# Mutations in a minibinder against a Melainabacteria cytoplasmic protein

The target was a cytoplasmic protein from a Candidatus Melainabacteria bacterium, or possibly one domain of it.

Target sequence: MFFLRMMDGDIKTDTAMDHLPAECSKCKRPLCLRQKVMNLTVGNVDELFCLECLGQESDRKAVEVLLTLKGYALSRECFSKEWRRYTTVDDCPDRLGCCPEQCFSQP

The site combined a largely nonpolar helical surface, including A16, M17, L40, C78 and F79, with loop residues such as L20, G43 and V45. Its polar and charged residues included D14, H19, D46, R76 and E82.

The binder was a helical miniprotein of 72 residues that met this site with its first and second helices.

Starting sequence: GRRISERRRRRREARRLLRILRRLARLIRRNRRRNPRIARFFIEIYREYLRALINNAGGSDSWLILEFLAEQ

Backbone model:
């Protein structure tokens, strides 16, 4: 069990990720917390992109982008603290349409 | 030849890092007063990229860092 949820009104979790854009700037797909962290690892701040669109930029599959950026995010405390707010696959908002097996696999 | 190519590569990377730092600085300023806990997180990210910029400079491209600081 992790730290207490935000206690103000309707917001159960208020993280820095909530202050970043909520959707992919290209395809408008909603972005989960981990996708926002991965965008920060490559310097995207004002415009964020989903894994699929990040992959298109570099001619890589979404899962390849995930494994590369997950590895880096987990290597730096500032990123890894946010990454670990999802503890189980049940925290993932897109379990069927993304890469849950790779996203939640052990390092 | 190779040294000139390396210096040009370092300058391109420095400019990329400076753009990232500017975007983070704007985000930090937007949140400093209203959301100081959130701003502190982005300051941590800012420090990661600042460290990368300093490491990339090596000592010969410090003028780009000075220009960035003067713009702030």
């Amino acid at each position: 069990m992790f730290f207490l949820r935000m206690m103000d009104g309707d917001i159960k979790t208020d993280t820095a990720m909530d202050h970043l854009p909520a959707e992919c700037s290209k395809c408008k797909r909603p972005l989960c917390l981990r996708q926002k962290v991965m965008n920060l690892t490559v310097g995207n701040v004002d415009e964020l992109f989903c894994l699929e669109c990040l992959g298109q930029e570099s001619d890589r599959k979404a899962v390849e982008v995930l494994l590369t950026l997950k590895g880096y995010a987990l290597s730096r405390e500032c990123f890894s603290k946010e990454w670990r707010r999802y503890t189980t696959v049940d925290d993932c908002p897109d379990r069927l349409g993304c890469c849950p097996e790779q996203c939640f696999s052990q390092p | 030849g190779r040294r000139i190519s390396e210096r040009r590569r370092r300058r391109r990377e420095a400019r990329r890092l400076l753009r990232i730092l500017r975007r983070l600085a704007r985000l930090i300023r937007r949140n400093r007063r209203r959301n100081p806990r959130i701003a502190r997180f982005f300051i941590e990210i800012y420090r990661e990229y600042l460290r990368a910029l300093i490491n990339n400079a090596g000592g010969s491209d410090s003028w780009l860092i000075l220009e960035f600081l003067a713009e702030q």

None of these binders was made or assayed, and all structures and binding effects were computed. Each trial was compared with the parent sequence, meaning the best design up to that point.

## 1. E48→R/Y49→H

Predicted affinity fell sharply with E48→R/Y49→H in helix 2. Binder E48 had formed a salt bridge with target R76, while Y49 had hydrogen-bonded to the target backbone at L40, T41 and G43. The variant could not be placed reliably. Arginine probably repelled R76, and histidine may have been too short to replace the tyrosine hydroxyl, but the effects were not separated.

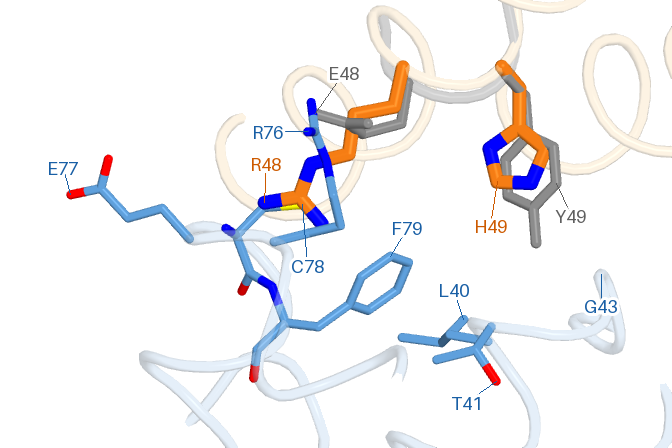
E48→R/Y49→H overlaid on the parent pose near target L40, T41, G43 and R76, with old side chains gray, new ones orange and target residues blue. Here and below, any dashes link polar atoms that lie close in one sampled model; the text goes by what most predictions agree on, which may be fewer bonds.

## 2. R23→V/F41→L

The R23→V/F41→L variant was predicted to bind far worse. In helix 1, valine preserved the arginine's contacts with target V45 and D46. In helix 2, leucine still met target A16 and E82 and added C78, but lost the ring's reach to M17 and L40. Binder R37 also lost its hydrogen bond to the target D14 backbone. Poorer filling of the nonpolar surface was a plausible cause.

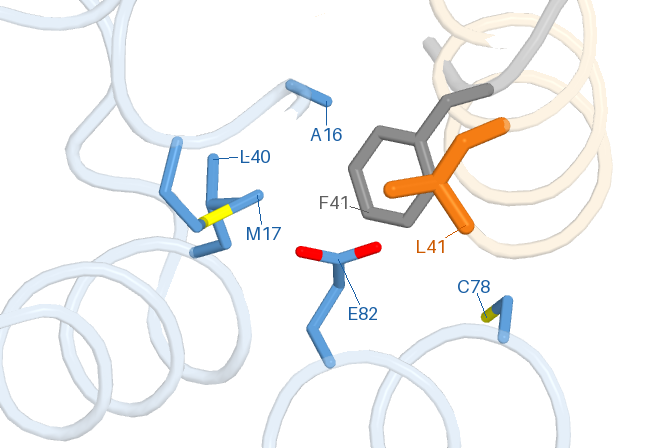
F41→L with target A16, M17, L40, C78 and E82.

## 3. F42→T/E48→Q

By the model, F42→T/E48→Q made the design much less likely to bind. Binder F42 had rested against target A16, L20 and L40, a patch that the small, polar threonine would probably cover poorly. Glutamine also removed the charge that had paired with target R76. No dependable binding geometry emerged, and either helix 2 mutation could have been responsible.

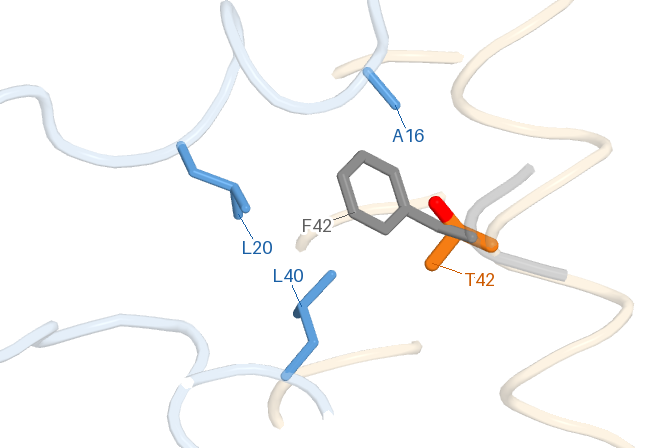
F42→T overlaid on the parent pose beside target A16, L20 and L40.

## 4. R23→M/E44→V

R23→M/E44→V came out far behind in the prediction. Methionine maintained the packing against target V45 and D46. In helix 2, valine exchanged the salt bridge from binder E44 to target K81 for contact with target C78, which binder E48 ceased to touch. The new nonpolar contact may have been poor compensation for the lost charge pair.

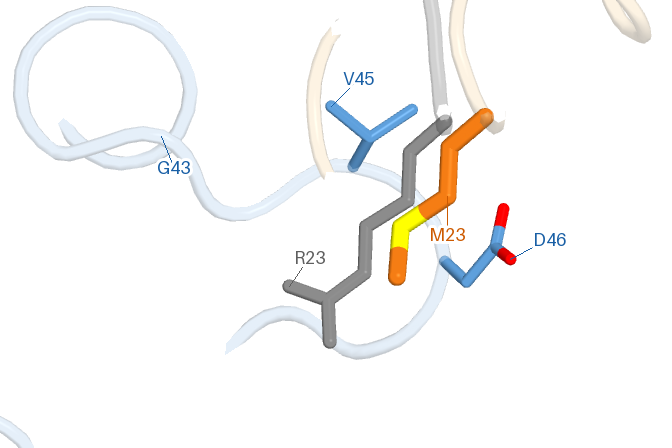
R23→M with target G43, V45 and D46.

## 5. R16→E/R37→Q

The pair R16→E/R37→Q was predicted to weaken binding greatly. Binder R16 in helix 1 had only grazed target V42, whereas R37 in helix 2 had hydrogen-bonded to the backbone of target D14. Neither replacement held a lasting contact. Losing that bond, along with positive charge near an acidic target residue, offered a possible explanation.

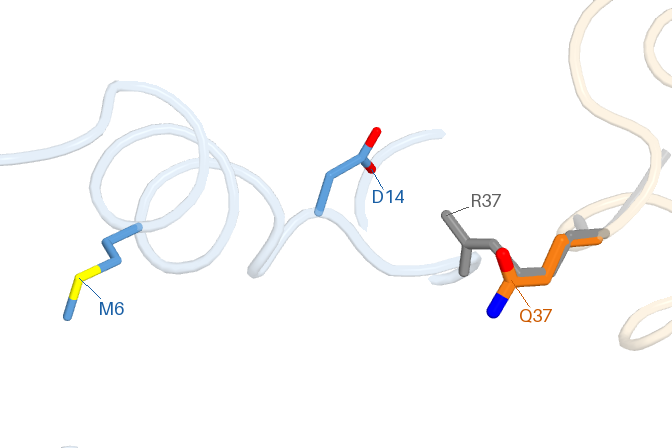
R37→Q with target M6 and D14.

## 6. F41→L/F42→Y

With F41→L/F42→Y, predicted affinity dropped steeply. These neighbouring phenylalanines had together covered target A16, M17, L20 and L40, and the variant's position on the target was uncertain. Leucine may again have left space unfilled, as in trial 2, while tyrosine would have brought a hydroxyl to a nonpolar patch.

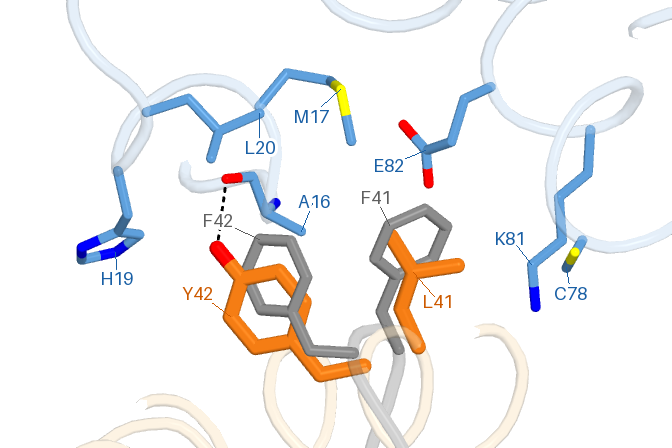
F41→L/F42→Y with target residues including A16, M17, H19 and L20.

## 7. F41→Y/F42→H

F41→Y/F42→H was predicted to bind much worse than the parent sequence. The model gave no trustworthy arrangement from which to read new contacts. Both replacements were aromatic but more polar than phenylalanine, suggesting that the surface around target A16 and L40 needed hydrophobicity as well as a ring shape. Burying a polar group is costly unless it finds a hydrogen-bond partner.

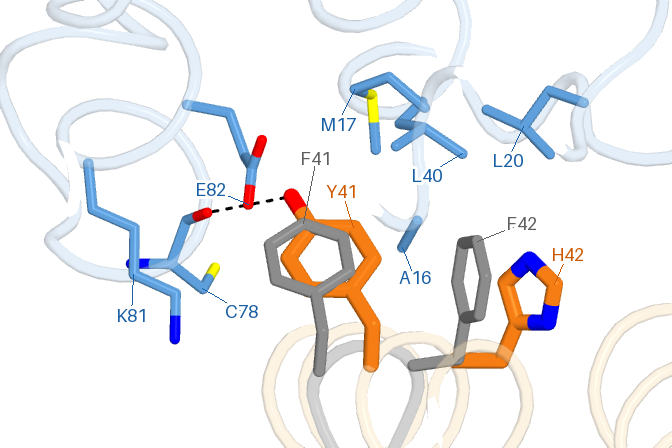
F41→Y/F42→H with target residues including A16, M17, L20 and L40.

## 8. I20→Y/I38→S

A large fall in predicted affinity followed I20→Y/I38→S. In helix 1, tyrosine retained contact with target G43, reached V45 and hydrogen-bonded to the L40 backbone. In helix 2, serine stayed against target A16 but lost T15 and traded packing on H19 for a hydrogen bond.

Elsewhere, binder N35 gained target H19 and binder F41 gained target C78, but binder I45 and E48 left C78, and R37 lost its backbone bond. The new hydrogen bonds apparently did not repay the disruption.

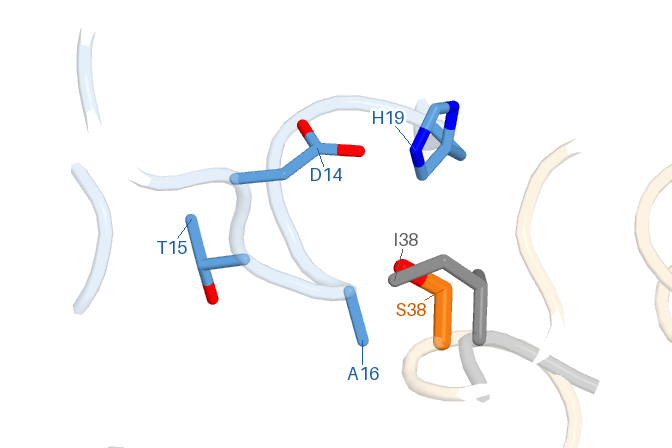
I38→S with target D14, T15, A16 and H19.

## 9. L69→M/Q72→N

Predicted affinity rose with L69→M/Q72→N, and both mutations entered the parent sequence. Binder position 69 lay in helix 3 and position 72 at the chain's end. Neither made a persistent target contact before or after mutation, so the contacts did not explain the gain.

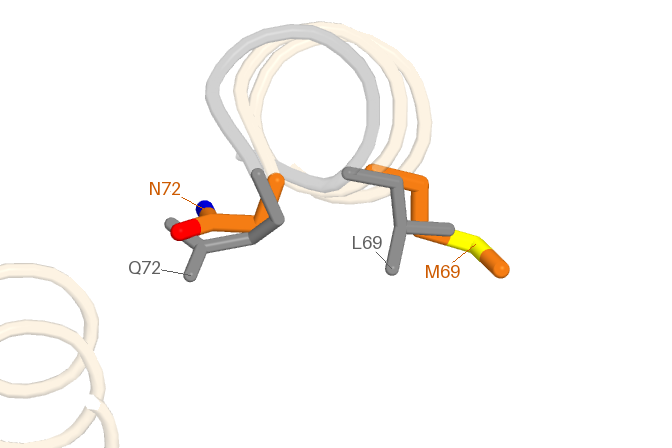
L69→M/Q72→N, with no target residue near enough to be drawn.

## 10. N35→D/Y49→H

N35→D/Y49→H left the binder far less likely to bind, according to the model. Binder loop residue 35, previously just brushing target H19, now brushed A16 too. Histidine lost the tyrosine's hydrogen bonds to the target backbone and only skimmed target Y72.

The binder shifted, with I20 leaving target G43 and R23 leaving target V45 and D46. Binder R34 instead paired with D46, and R37 met target A16 and H19. As in trial 1, the result was consistent with Y49 acting as an anchor.

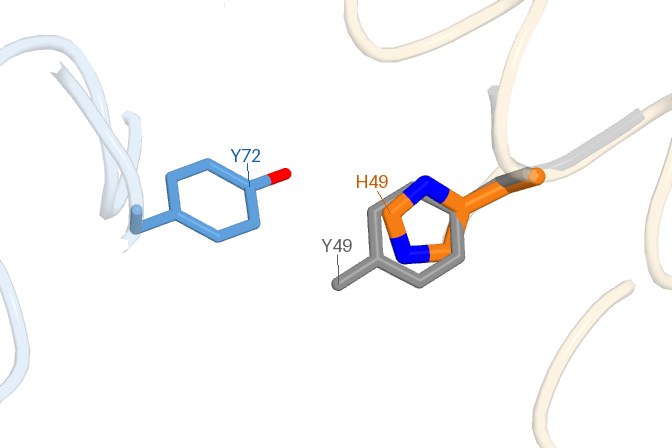
Y49→H near target Y72, with the parent binder overlaid on the variant's pose.

## 11. I38→L/R51→W

The prediction put I38→L/R51→W far behind. In helix 2, I38 had lain against target T15, A16 and H19, and R51 had sat near the similarly charged target R76. Although tryptophan removed that potential repulsion, the variant had no well-defined placement. Its bulk, or the different branching of leucine, may have spoiled the fit.

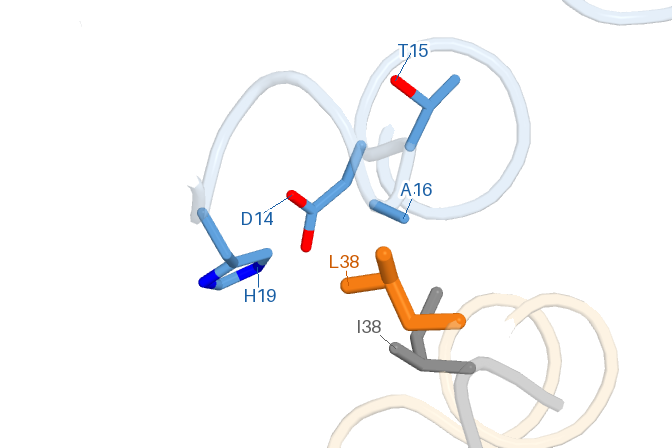
I38→L with target D14, T15, A16 and H19.

## 12. N31→Y/I45→V

N31→Y/I45→V was predicted to strengthen binding and became the parent sequence. In helix 1, tyrosine kept the asparagine's hydrogen bond to target H19 and added packing against it. In helix 2, the smaller valine held target F79 but released C78. Binder F41 picked up C78 while E48 lost it, and binder L27 reached target V45. Fuller contact with H19 or the repacking around C78 could have supplied the benefit.

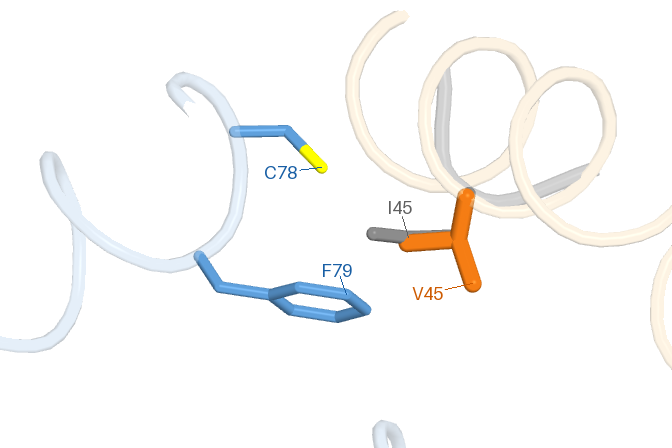
I45→V with target C78 and F79.

## 13. R23→A/N35→D

R23→A/N35→D came out ahead in the prediction, and both mutations were carried forward. Alanine kept contact with target V45 but gave up the packing and salt bridge that R23 had by then made with D46. Binder N35 had no stable contact in this parent, and the aspartate lay near the likewise negative target D14. Binder R37 gained target K12, while L27 lost target V45.

These changes did not readily account for the improvement. They did show that N35→D could be tolerated, which pointed toward Y49→H as the liability in trial 10.

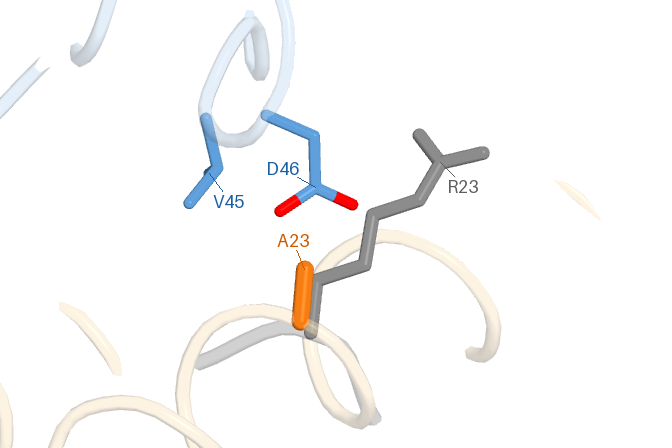
R23→A with target V45 and D46.

## 14. L24→A/E48→R

Modelled affinity fell heavily with L24→A/E48→R. Binder L24 in helix 1 had leaned on target V45, and E48 had paired with target R76. The variant could not be positioned with confidence. Reduced packing and charge repulsion were both plausible causes. Each replacement of E48 had accompanied a large predicted loss, though always alongside another mutation.

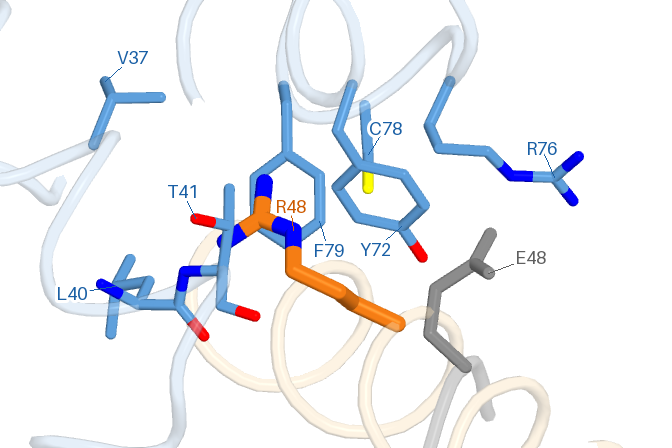
E48→R overlaid on the parent pose near target Y72, R76, C78 and F79.

## 15. S5→A/L66→F

Predicted affinity was essentially unchanged by S5→A/L66→F, and the parent sequence was retained. Neither binder position 5 in helix 1 nor position 66 in helix 3 engaged the target consistently with either side chain, in keeping with the neutral result.

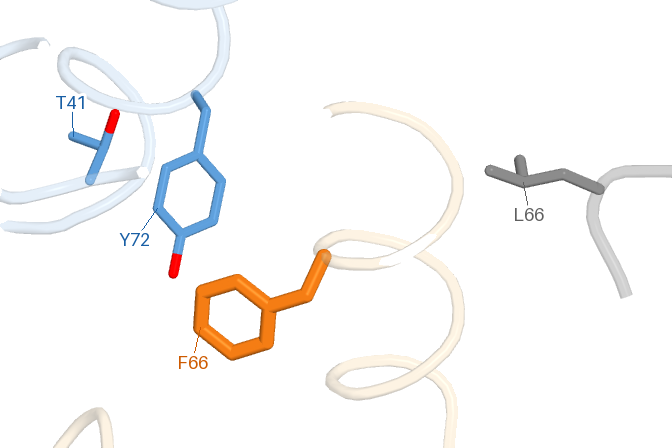
L66→F near target T41 and Y72, with the parent binder overlaid on the variant's pose.

## 16. Y49→L/I65→P

The Y49→L/I65→P variant was predicted to bind far worse. Lacking a hydroxyl, leucine lost the hydrogen bonds to the target backbone and made only glancing contact with target L40 and G43. The binder moved, and its previously unengaged position 65 in helix 3 met target T41, V42, L69 and Y72. Binder L27 and F68 also gained contacts, while R37 lost target K12 and D14. Removal of the tyrosine anchor probably contributed, although proline could also have distorted helix 3.

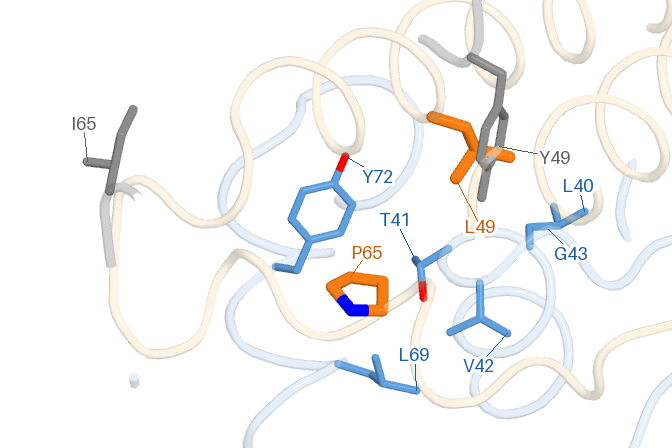
Y49→L/I65→P with target L40, T41, V42, G43, L69 and Y72.

## The resulting design

The best design came from trial 13 and carried R23→A/N31→Y/N35→D/I45→V/L69→M/Q72→N. It was predicted to bind far better than the starting sequence, and its interface was modelled with confidence.

Final sequence: GRRISERRRRRREARRLLRILRALARLIRRYRRRDPRIARFFIEVYREYLRALINNAGGSDSWLILEFMAEN

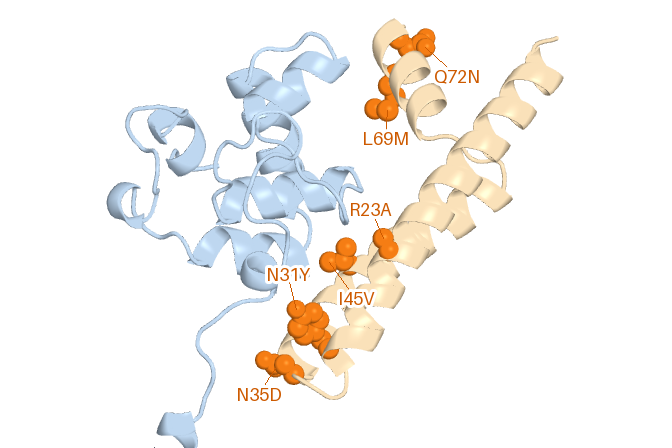
The final complex, with the target pale blue, the binder pale orange and side chains that differ from the start as orange spheres.

## What the predictions favored

The predictions favored a hydrophobic face on binder helix 2. I38 covered target A16 and H19, F41 and F42 spanned target A16, M17, L20, L40 and C78, and a valine at binder position 45 sufficed against target F79. Polar anchors flanked this face: an arginine at 37 for target D14, a glutamate at 48 for target R76, and a tyrosine at 49 for the target backbone at L40, T41 and G43.

On helix 1, the preferred design placed nonpolar I20, A23 and L24 against target G43 and V45, and Y31 against target H19. Binder R16 hydrogen-bonded to the target V42 backbone, and R26 paired with target D46. Binder E44, in helix 2, ended against target C78, so its earlier salt bridge to K81 did not appear essential.

The predictions disfavored variants with smaller or more polar residues at binder positions 41 and 42, a neutral or positive residue at 48, or replacements of R37, I38 or Y49. Added contacts alone did not ensure a predicted gain. Because every trial combined mutations, these preferences for individual positions remained inferences.